# Side-chain changes in a minibinder against AseR

The starting design is a 91-residue minibinder that rests its third and fourth helices against AseR, an HTH-type transcriptional repressor from Bacillota.

Target: MVPVESSPSAKVNGDMAAAFKALSDGTRLGVLRMLTSGELCACELLEGFHISQPTLSYHMNMLCGAGLVNARRDGAWVHYSLNRERLRAVRAQLDEIIDDNGSNGDDHKWCCSGGSMTSC

Starting design: MSEVERALRRIRELAASGDKANKDEMLRILVDLAAEGAADYFQQAYYAFRDFLVKNFGEDDPEGQRWRARARELRRLMHRLYEERKRQQQQ

The two are predicted to dock like this:
Amino acid sequence: MVPVESSPSAKVNGDMAAAFKALSDGTRLGVLRMLTSGELCACELLEGFHISQPTLSYHMNMLCGAGLVNARRDGAWVHYSLNRERLRAVRAQLDEIIDDNGSNGDDHKWCCSGGSMTSC
Amino acid sequence: MSEVERALRRIRELAASGDKANKDEMLRILVDLAAEGAADYFQQAYYAFRDFLVKNFGEDDPEGQRWRARARELRRLMHRLYEERKRQQQQ
């Protein structure tokens, strides 16, 4: 794990870690899947799970707090929708790790963390 | 205290008892709240009833499934009526 001692990378990694923490739950992943086809109210989300309303509310607060889901109140109803822009940003961070075609001109690709520079 | 406030209090009391026999009276309260058009009170009562059913019946229990389905259909009807009323108010 990269140390978090006052570096710009530590803040970016912290933001991503928060997003992945919110994603690291089966119920919350199920919620996101239900929302792929559009906005749903809390009642409709509950139909997909055998959990109490307070338990769903906890999960929704985690998702909303990480910016992955938006909430909208319409009278007696609370509606939830995906924050697709945020989800795409999370995907893009993973793509930066996966995408190995990013040499910077003449730069060699260096192996990580051994204390020496080697060609991979 | 209003009739709808008494109904919400009553369904919450019944849910807290944990007695499965109370499900019949709880559904009647939901029907009455739907008939009154009290959308906010209905929604709160619906959550109390659904949470009671989830707590007191297993996910695969056929009786629990039937009662959750009954509650769900009433909720969907109430939601449809709410949306129809909202559309009429916008005209």

Helix 3 and the following loop lie along the target's C43, L46 and F49 to Q53. Helix 4 places arginines beside target E47 and reaches target D74 and W77. Every structure and binding effect described here is a computational prediction, not a measurement.

Each trial is compared with its parent, the best design so far. Changes always refer to the binder, and their contact partners belong to the target.

## Helix 3 and the adjoining loop

Trial 1 combines D40N and D51E. Binder D40 grazes target A76, while D51 lies against S52 and Q53 and hydrogen-bonds to the Q53 backbone. Bearing these changes, the binder is predicted to bind far less strongly. No reliable pose emerges. Glutamate may be too long for the backbone bond, but the two changes cannot be separated.

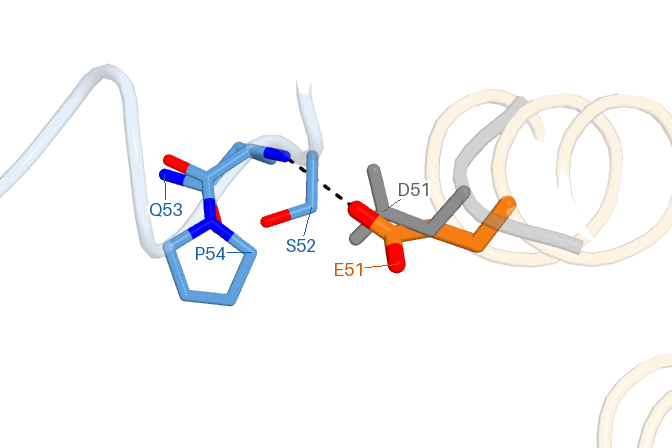
D51E beside target S52, Q53 and P54, with the old side chain gray, the new one orange and target residues blue. In every panel, a dashed line is a polar contact in that particular model; some don't hold up in repeat predictions, and the text doesn't count them.

Trial 2 makes Y47W and R72L. The tyrosine sits against target C43, L46 and Q53, and the arginine against E47. Compared with the parent, the pair produces much looser predicted binding, with no dependable placement. The larger ring may not fit, and leucine removes a positive charge near an acidic residue.

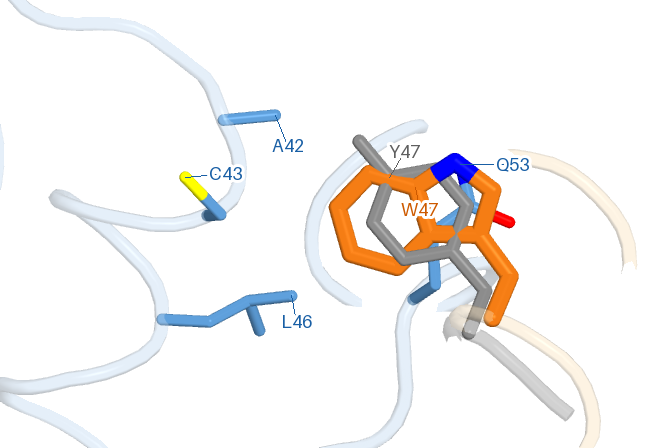
Y47W with target A42, C43, L46 and Q53.

Trial 3 makes E59D alone, shortening a loop residue that leans on target H50. Here the binder is expected to hold the target more loosely. Aspartate keeps the contact and adds a hydrogen bond to H50, so the contacts do not explain the decline.

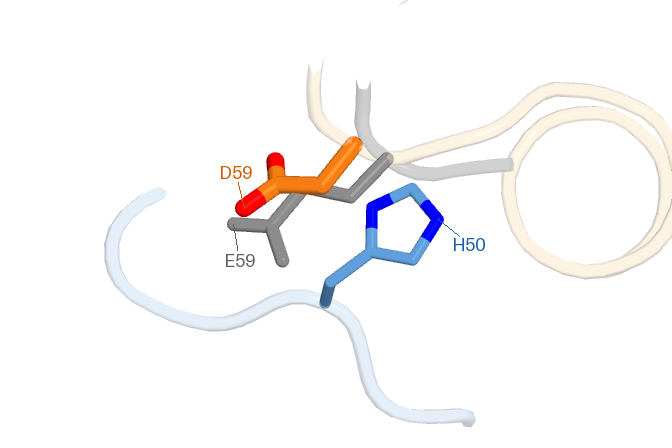
E59D next to target H50.

Trial 4 combines D40E, Y46N, V54T and E83L. Binder D40 skims target A76, Y46 covers C43, and E83 lies near the like-charged D74. V54 touches H50 and I51 and bonds to H50 through its backbone. With these changes, predicted binding goes down sharply, and the pose is uncertain. Polar replacements at 46 and 54 may weaken nonpolar packing.

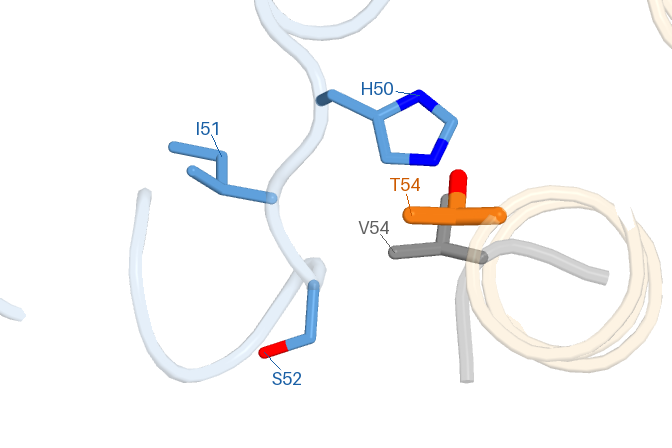
V54T with target H50, I51 and S52.

Trial 5 makes D51R, V54I, H79Y and Y82I. The first two positions meet target H50 to Q53. Binder H79 and Y82 rest on target W77, and Y82 also bonds to the D74 backbone. Following these changes, the modelled complex is far less stable and has no trustworthy pose. A long cation seems a poor substitute for the backbone-binding aspartate, though any of the four could contribute.

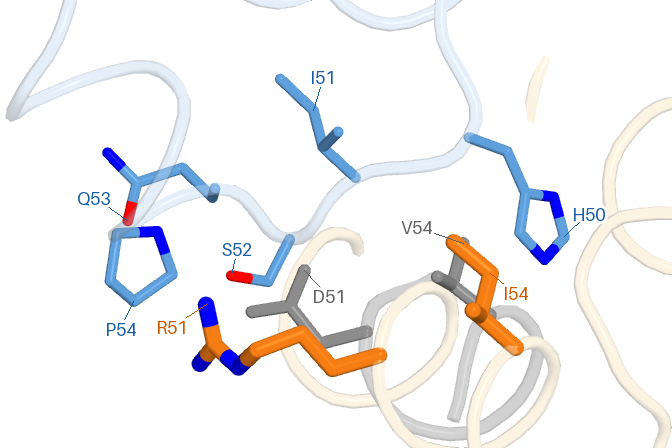
V54I and D51R laid onto the parent's pose, with target H50 to P54.

Trial 6 makes only Q43V, at a helix 3 position touching target W77. Bearing this change, the binder is predicted to bind more strongly, and it becomes the parent. Valine contacts both A76 and W77. Binder R75 also reaches W77, H79 reaches C41, and Y82 gains a bond to the D74 side chain. A compact nonpolar group probably suits the alanine and indole surface better than an amide.

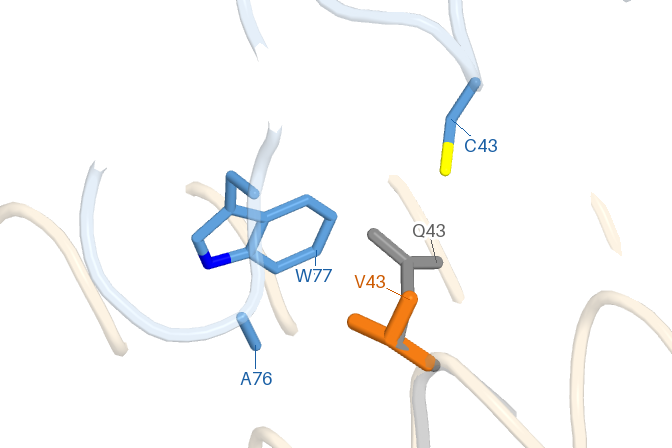
Q43V with target C43, A76 and W77.

Trial 7 pairs E59T, beside target H50, with H79L, where the histidine touches C41 and W77. Relative to the parent, these produce looser computed binding. Threonine still meets H50, but leucine keeps only W77, and binder V54 loses its hold on H50 and I51. As both replacements of E59 accompany declines, the loop may prefer glutamate.

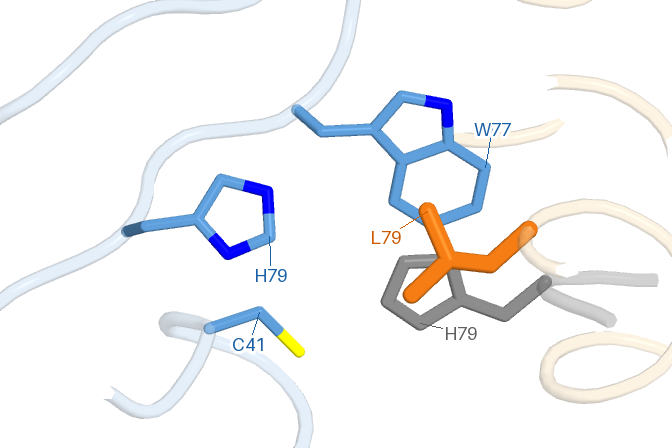
H79L with target C41, W77 and H79.

Trial 8 makes Y46M and R50H on helix 3. The tyrosine covers target C43. The arginine lies on L46 and bonds to the backbones of L46, F49 and I51. This variant is predicted to bind more tightly and is carried forward. Methionine only brushes C43, while histidine retains the L46 contact and the I51 bond. Binder R68 now bonds to the L46 and F49 backbones and to target H50, although R76 loses its salt bridge to E47. The shorter residue at 50 may make room for R68, but neither change is tested alone.

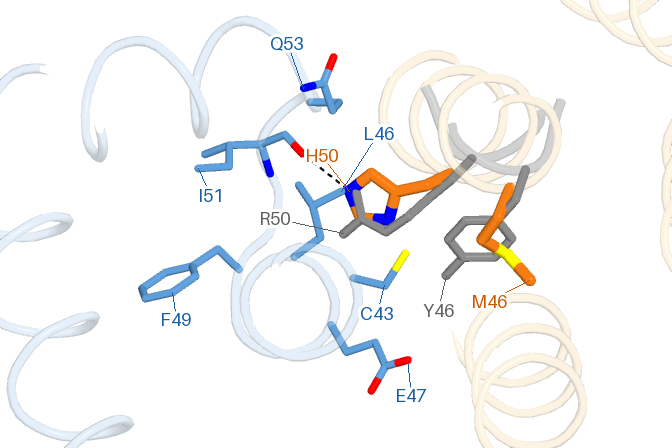
R50H and Y46M with target C43, L46, E47, F49, I51 and Q53.

## Helix 4 and the acidic patch

Trial 9 combines D40N, R75N, Y82L and E83W. Binder D40 now bonds to the target's A76 backbone. R75 touches C43 and W77 and forms salt bridges with E44 and E47. Y82 bonds to D74 and rests on W77, and E83 sits near D74. With these changes, predicted binding falls steeply. The A76 bond, both salt bridges and the tyrosine's bonds disappear, and W83 finds no steady partner. Losing the charge between two glutamates is a plausible cause.

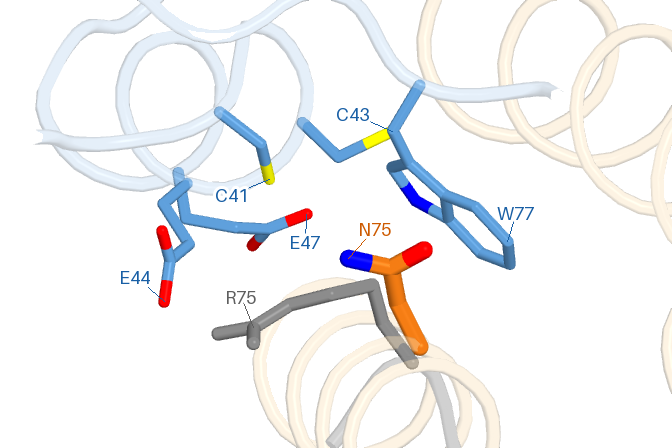
R75N with target C41, C43, E44, E47 and W77.

Trial 10 makes R72Q, R75N, Y82K and E83P. The two arginines face target E47, with R75 also bridging to E44, and the other two positions face D74. Following these changes, the computed complex is much less stable. Binder Q72 bonds to the C43 backbone, N75 bonds to W77, and K82 pairs with D74. These gains apparently cannot replace the arginine's salt bridges, and proline may also distort the helix.

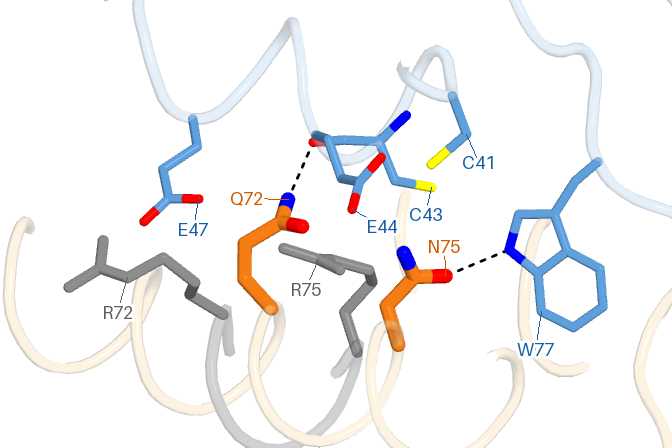
R75N and R72Q with target C41, C43, E44, E47 and W77.

Trial 11 combines D40F, R75K, M78W and Y82M. The original residues respectively bond to target A76, bridge E44 and E47, graze W77, and bond to D74. Bearing all four, the binder is expected to bind far less strongly. No credible pose is found, so crowding by the two new aromatic rings is only a conjecture.

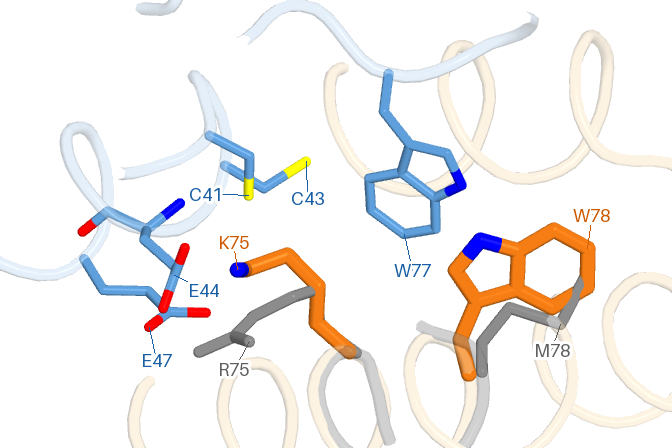
R75K and M78W laid onto the parent's pose, with target C41, C43, E44, E47 and W77.

Trial 12 pairs R68Y with R75K. Binder R68 bonds to target H50 and the L46 and F49 backbones, while R75 spans E44 and E47. The pair produces much looser predicted binding than the parent. Tyrosine keeps a bond to H50 but neither backbone bond, and lysine bridges to E47 but not E44. Arginine's broad guanidinium group probably serves several partners in a way these replacements cannot.

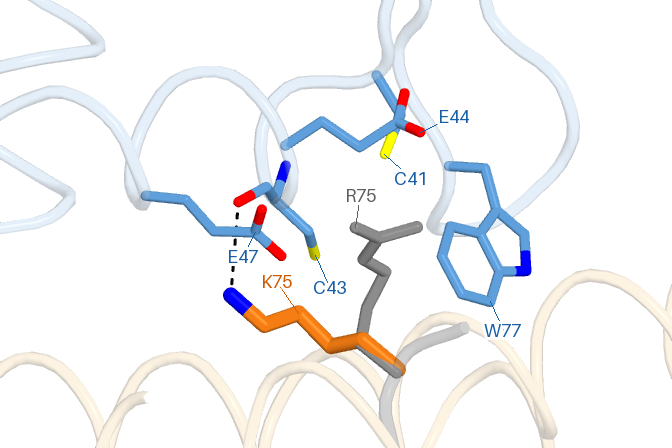
R75K with target C41, C43, E44, E47 and W77.

## Both ends of the contact surface

Trial 13 makes G58M, in the loop skirting target H50, and H79F, against target W77. This variant is predicted to bind about as well as the parent, which is retained. Methionine remains peripheral, and phenylalanine touches target W77 and H79. Position 79 seems able to do without histidine's polar atoms.

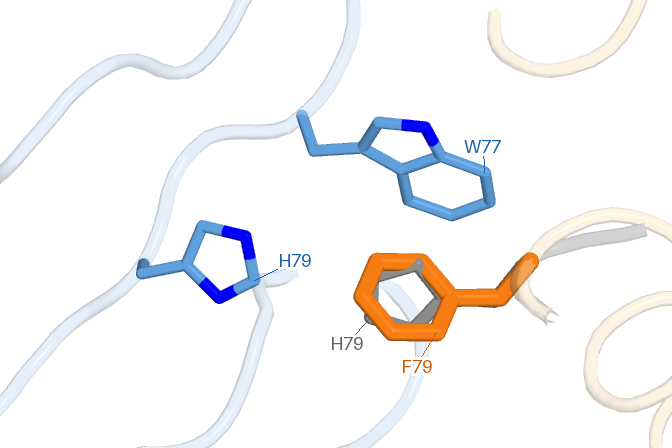
H79F with target W77 and H79.

Trial 14 makes R68V and K86L. The arginine bonds to target L46, F49 and H50, and the lysine forms a salt bridge with D74. With both replaced, predicted binding goes down greatly. Valine has no lasting contact, leucine scarcely reaches D74, and binder D51 stops packing against Q53. Removing polar links at opposite ends of helix 4 may unsettle the whole interface.

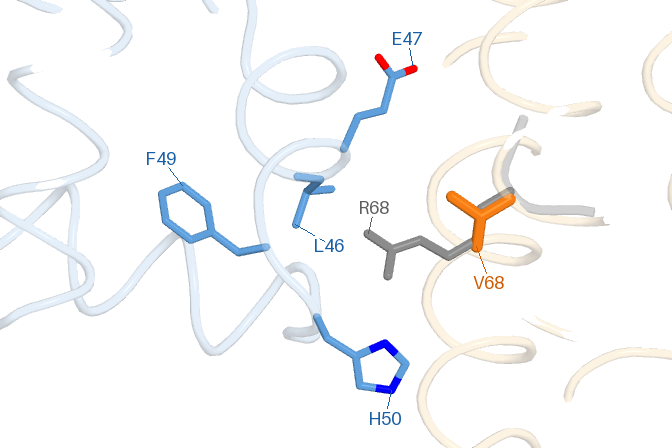
R68V with target L46, E47, F49 and H50.

Trial 15 combines D51F, at the position meeting target S52 and Q53, with R72K, beside E47. Following these changes, the modelled complex is less stable. Lysine preserves the E47 contact, but phenylalanine only skims S52 and cannot bond to the Q53 backbone. Binder H50 and V54 also lose hydrogen bonds, making D51F the likelier cause.

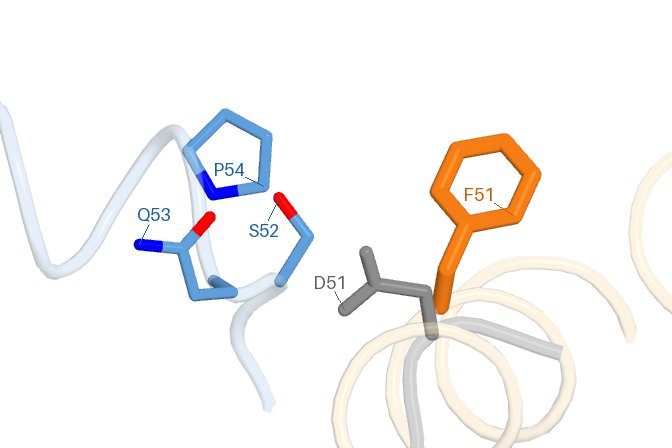
D51F with target S52, Q53 and P54.

Trial 16 makes H50N and H79Q. Binder H50 touches target L46 and bonds to the I51 backbone, and binder H79 rests on W77. Bearing both amides, the binder has roughly unchanged predicted strength, and the parent stays. Each replacement reproduces the old contacts. Binder R68 loses its two backbone bonds, suggesting that these alone are not decisive.

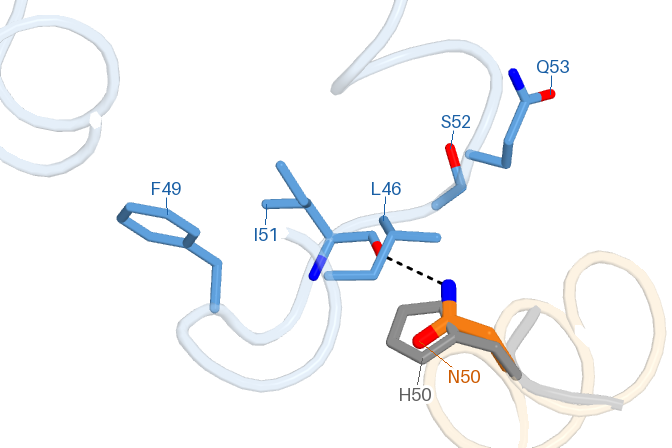
H50N with target L46, F49, I51, S52 and Q53.

Trial 17 combines E36A, A39S, W67F and R72K. Binder E36 and W67 have no steady target contact, A39 grazes A76 and W77, and R72 lies against E47. Together the changes produce tighter predicted binding, and all four are carried forward. Serine hydrogen-bonds to W77, lysine keeps the E47 contact, and A36 and F67 remain unengaged. Binder D40 gains contact with G75, and M46 with C43. The serine bond may help, but its share is not isolated.

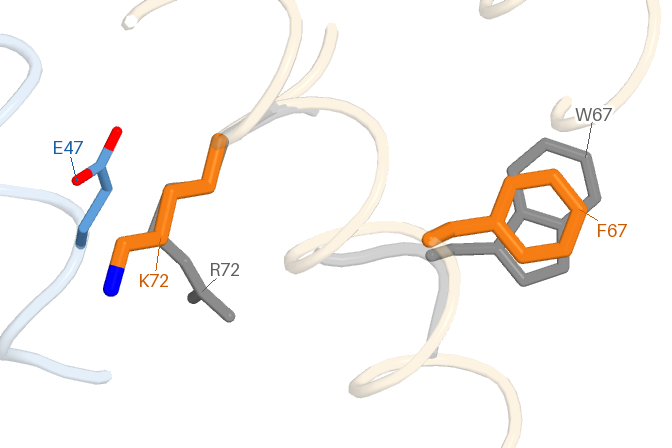
R72K and W67F with target E47.

Trial 18 makes S39V, G58T, Y82L and K86H. The serine bonds to target W77 and the glycine skirts H50. The tyrosine bonds to D74 and touches W77 and H79, and the lysine pairs with D74. This variant is expected to bind much like the parent and is not adopted. Valine bonds to W77 through its backbone, threonine stays peripheral, and leucine retains W77. Histidine hardly reaches D74, so the polar links there appear dispensable in this background.

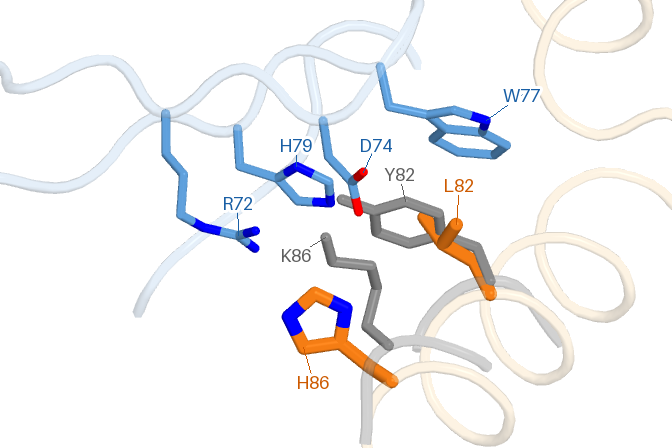
Y82L and K86H with target R72, D74, W77 and H79.

## What the target favors

The best design overall comes from trial 17 and carries E36A, A39S, Q43V, Y46M, R50H, W67F and R72K. It is predicted to bind far better than the starting design, with a confidently modelled interface.

Final design: MSEVERALRRIRELAASGDKANKDEMLRILVDLAAAGASDYFVQAMYAFHDFLVKNFGEDDPEGQRFRARAKELRRLMHRLYEERKRQQQQ

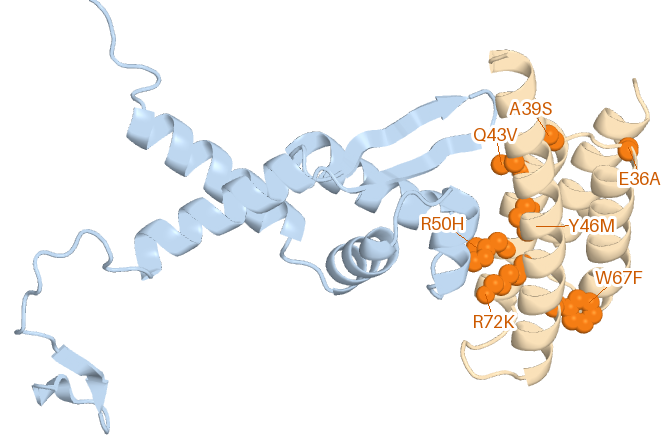
The final complex, with the target pale blue, the binder pale orange and side chains that differ from the start as orange spheres.

The predictions favor a compact nonpolar residue at binder position 43, against target A76 and W77, the only gain traced to a single change. Nearby, the best design uses binder S39 and D40 for hydrogen bonds. Along target C43 to Q53, the predictions favor binder M46 and Y47 for packing, histidine or asparagine at 50, aspartate at 51 for the Q53 backbone, and V54 and E59 beside target H50.

On helix 4, they favor arginine at 75, between target E44 and E47, and at 68, beside target L46, F49 and H50. Every variant replacing either arginine or D51 is predicted to bind more weakly, though always with other changes present. Lysine serves at binder position 72, while 58, 79, 82 and 86 allow some variation.

The predictions argue against shortening binder E59, enlarging Y47 or D51, and removing positive charge opposite the target's two glutamates.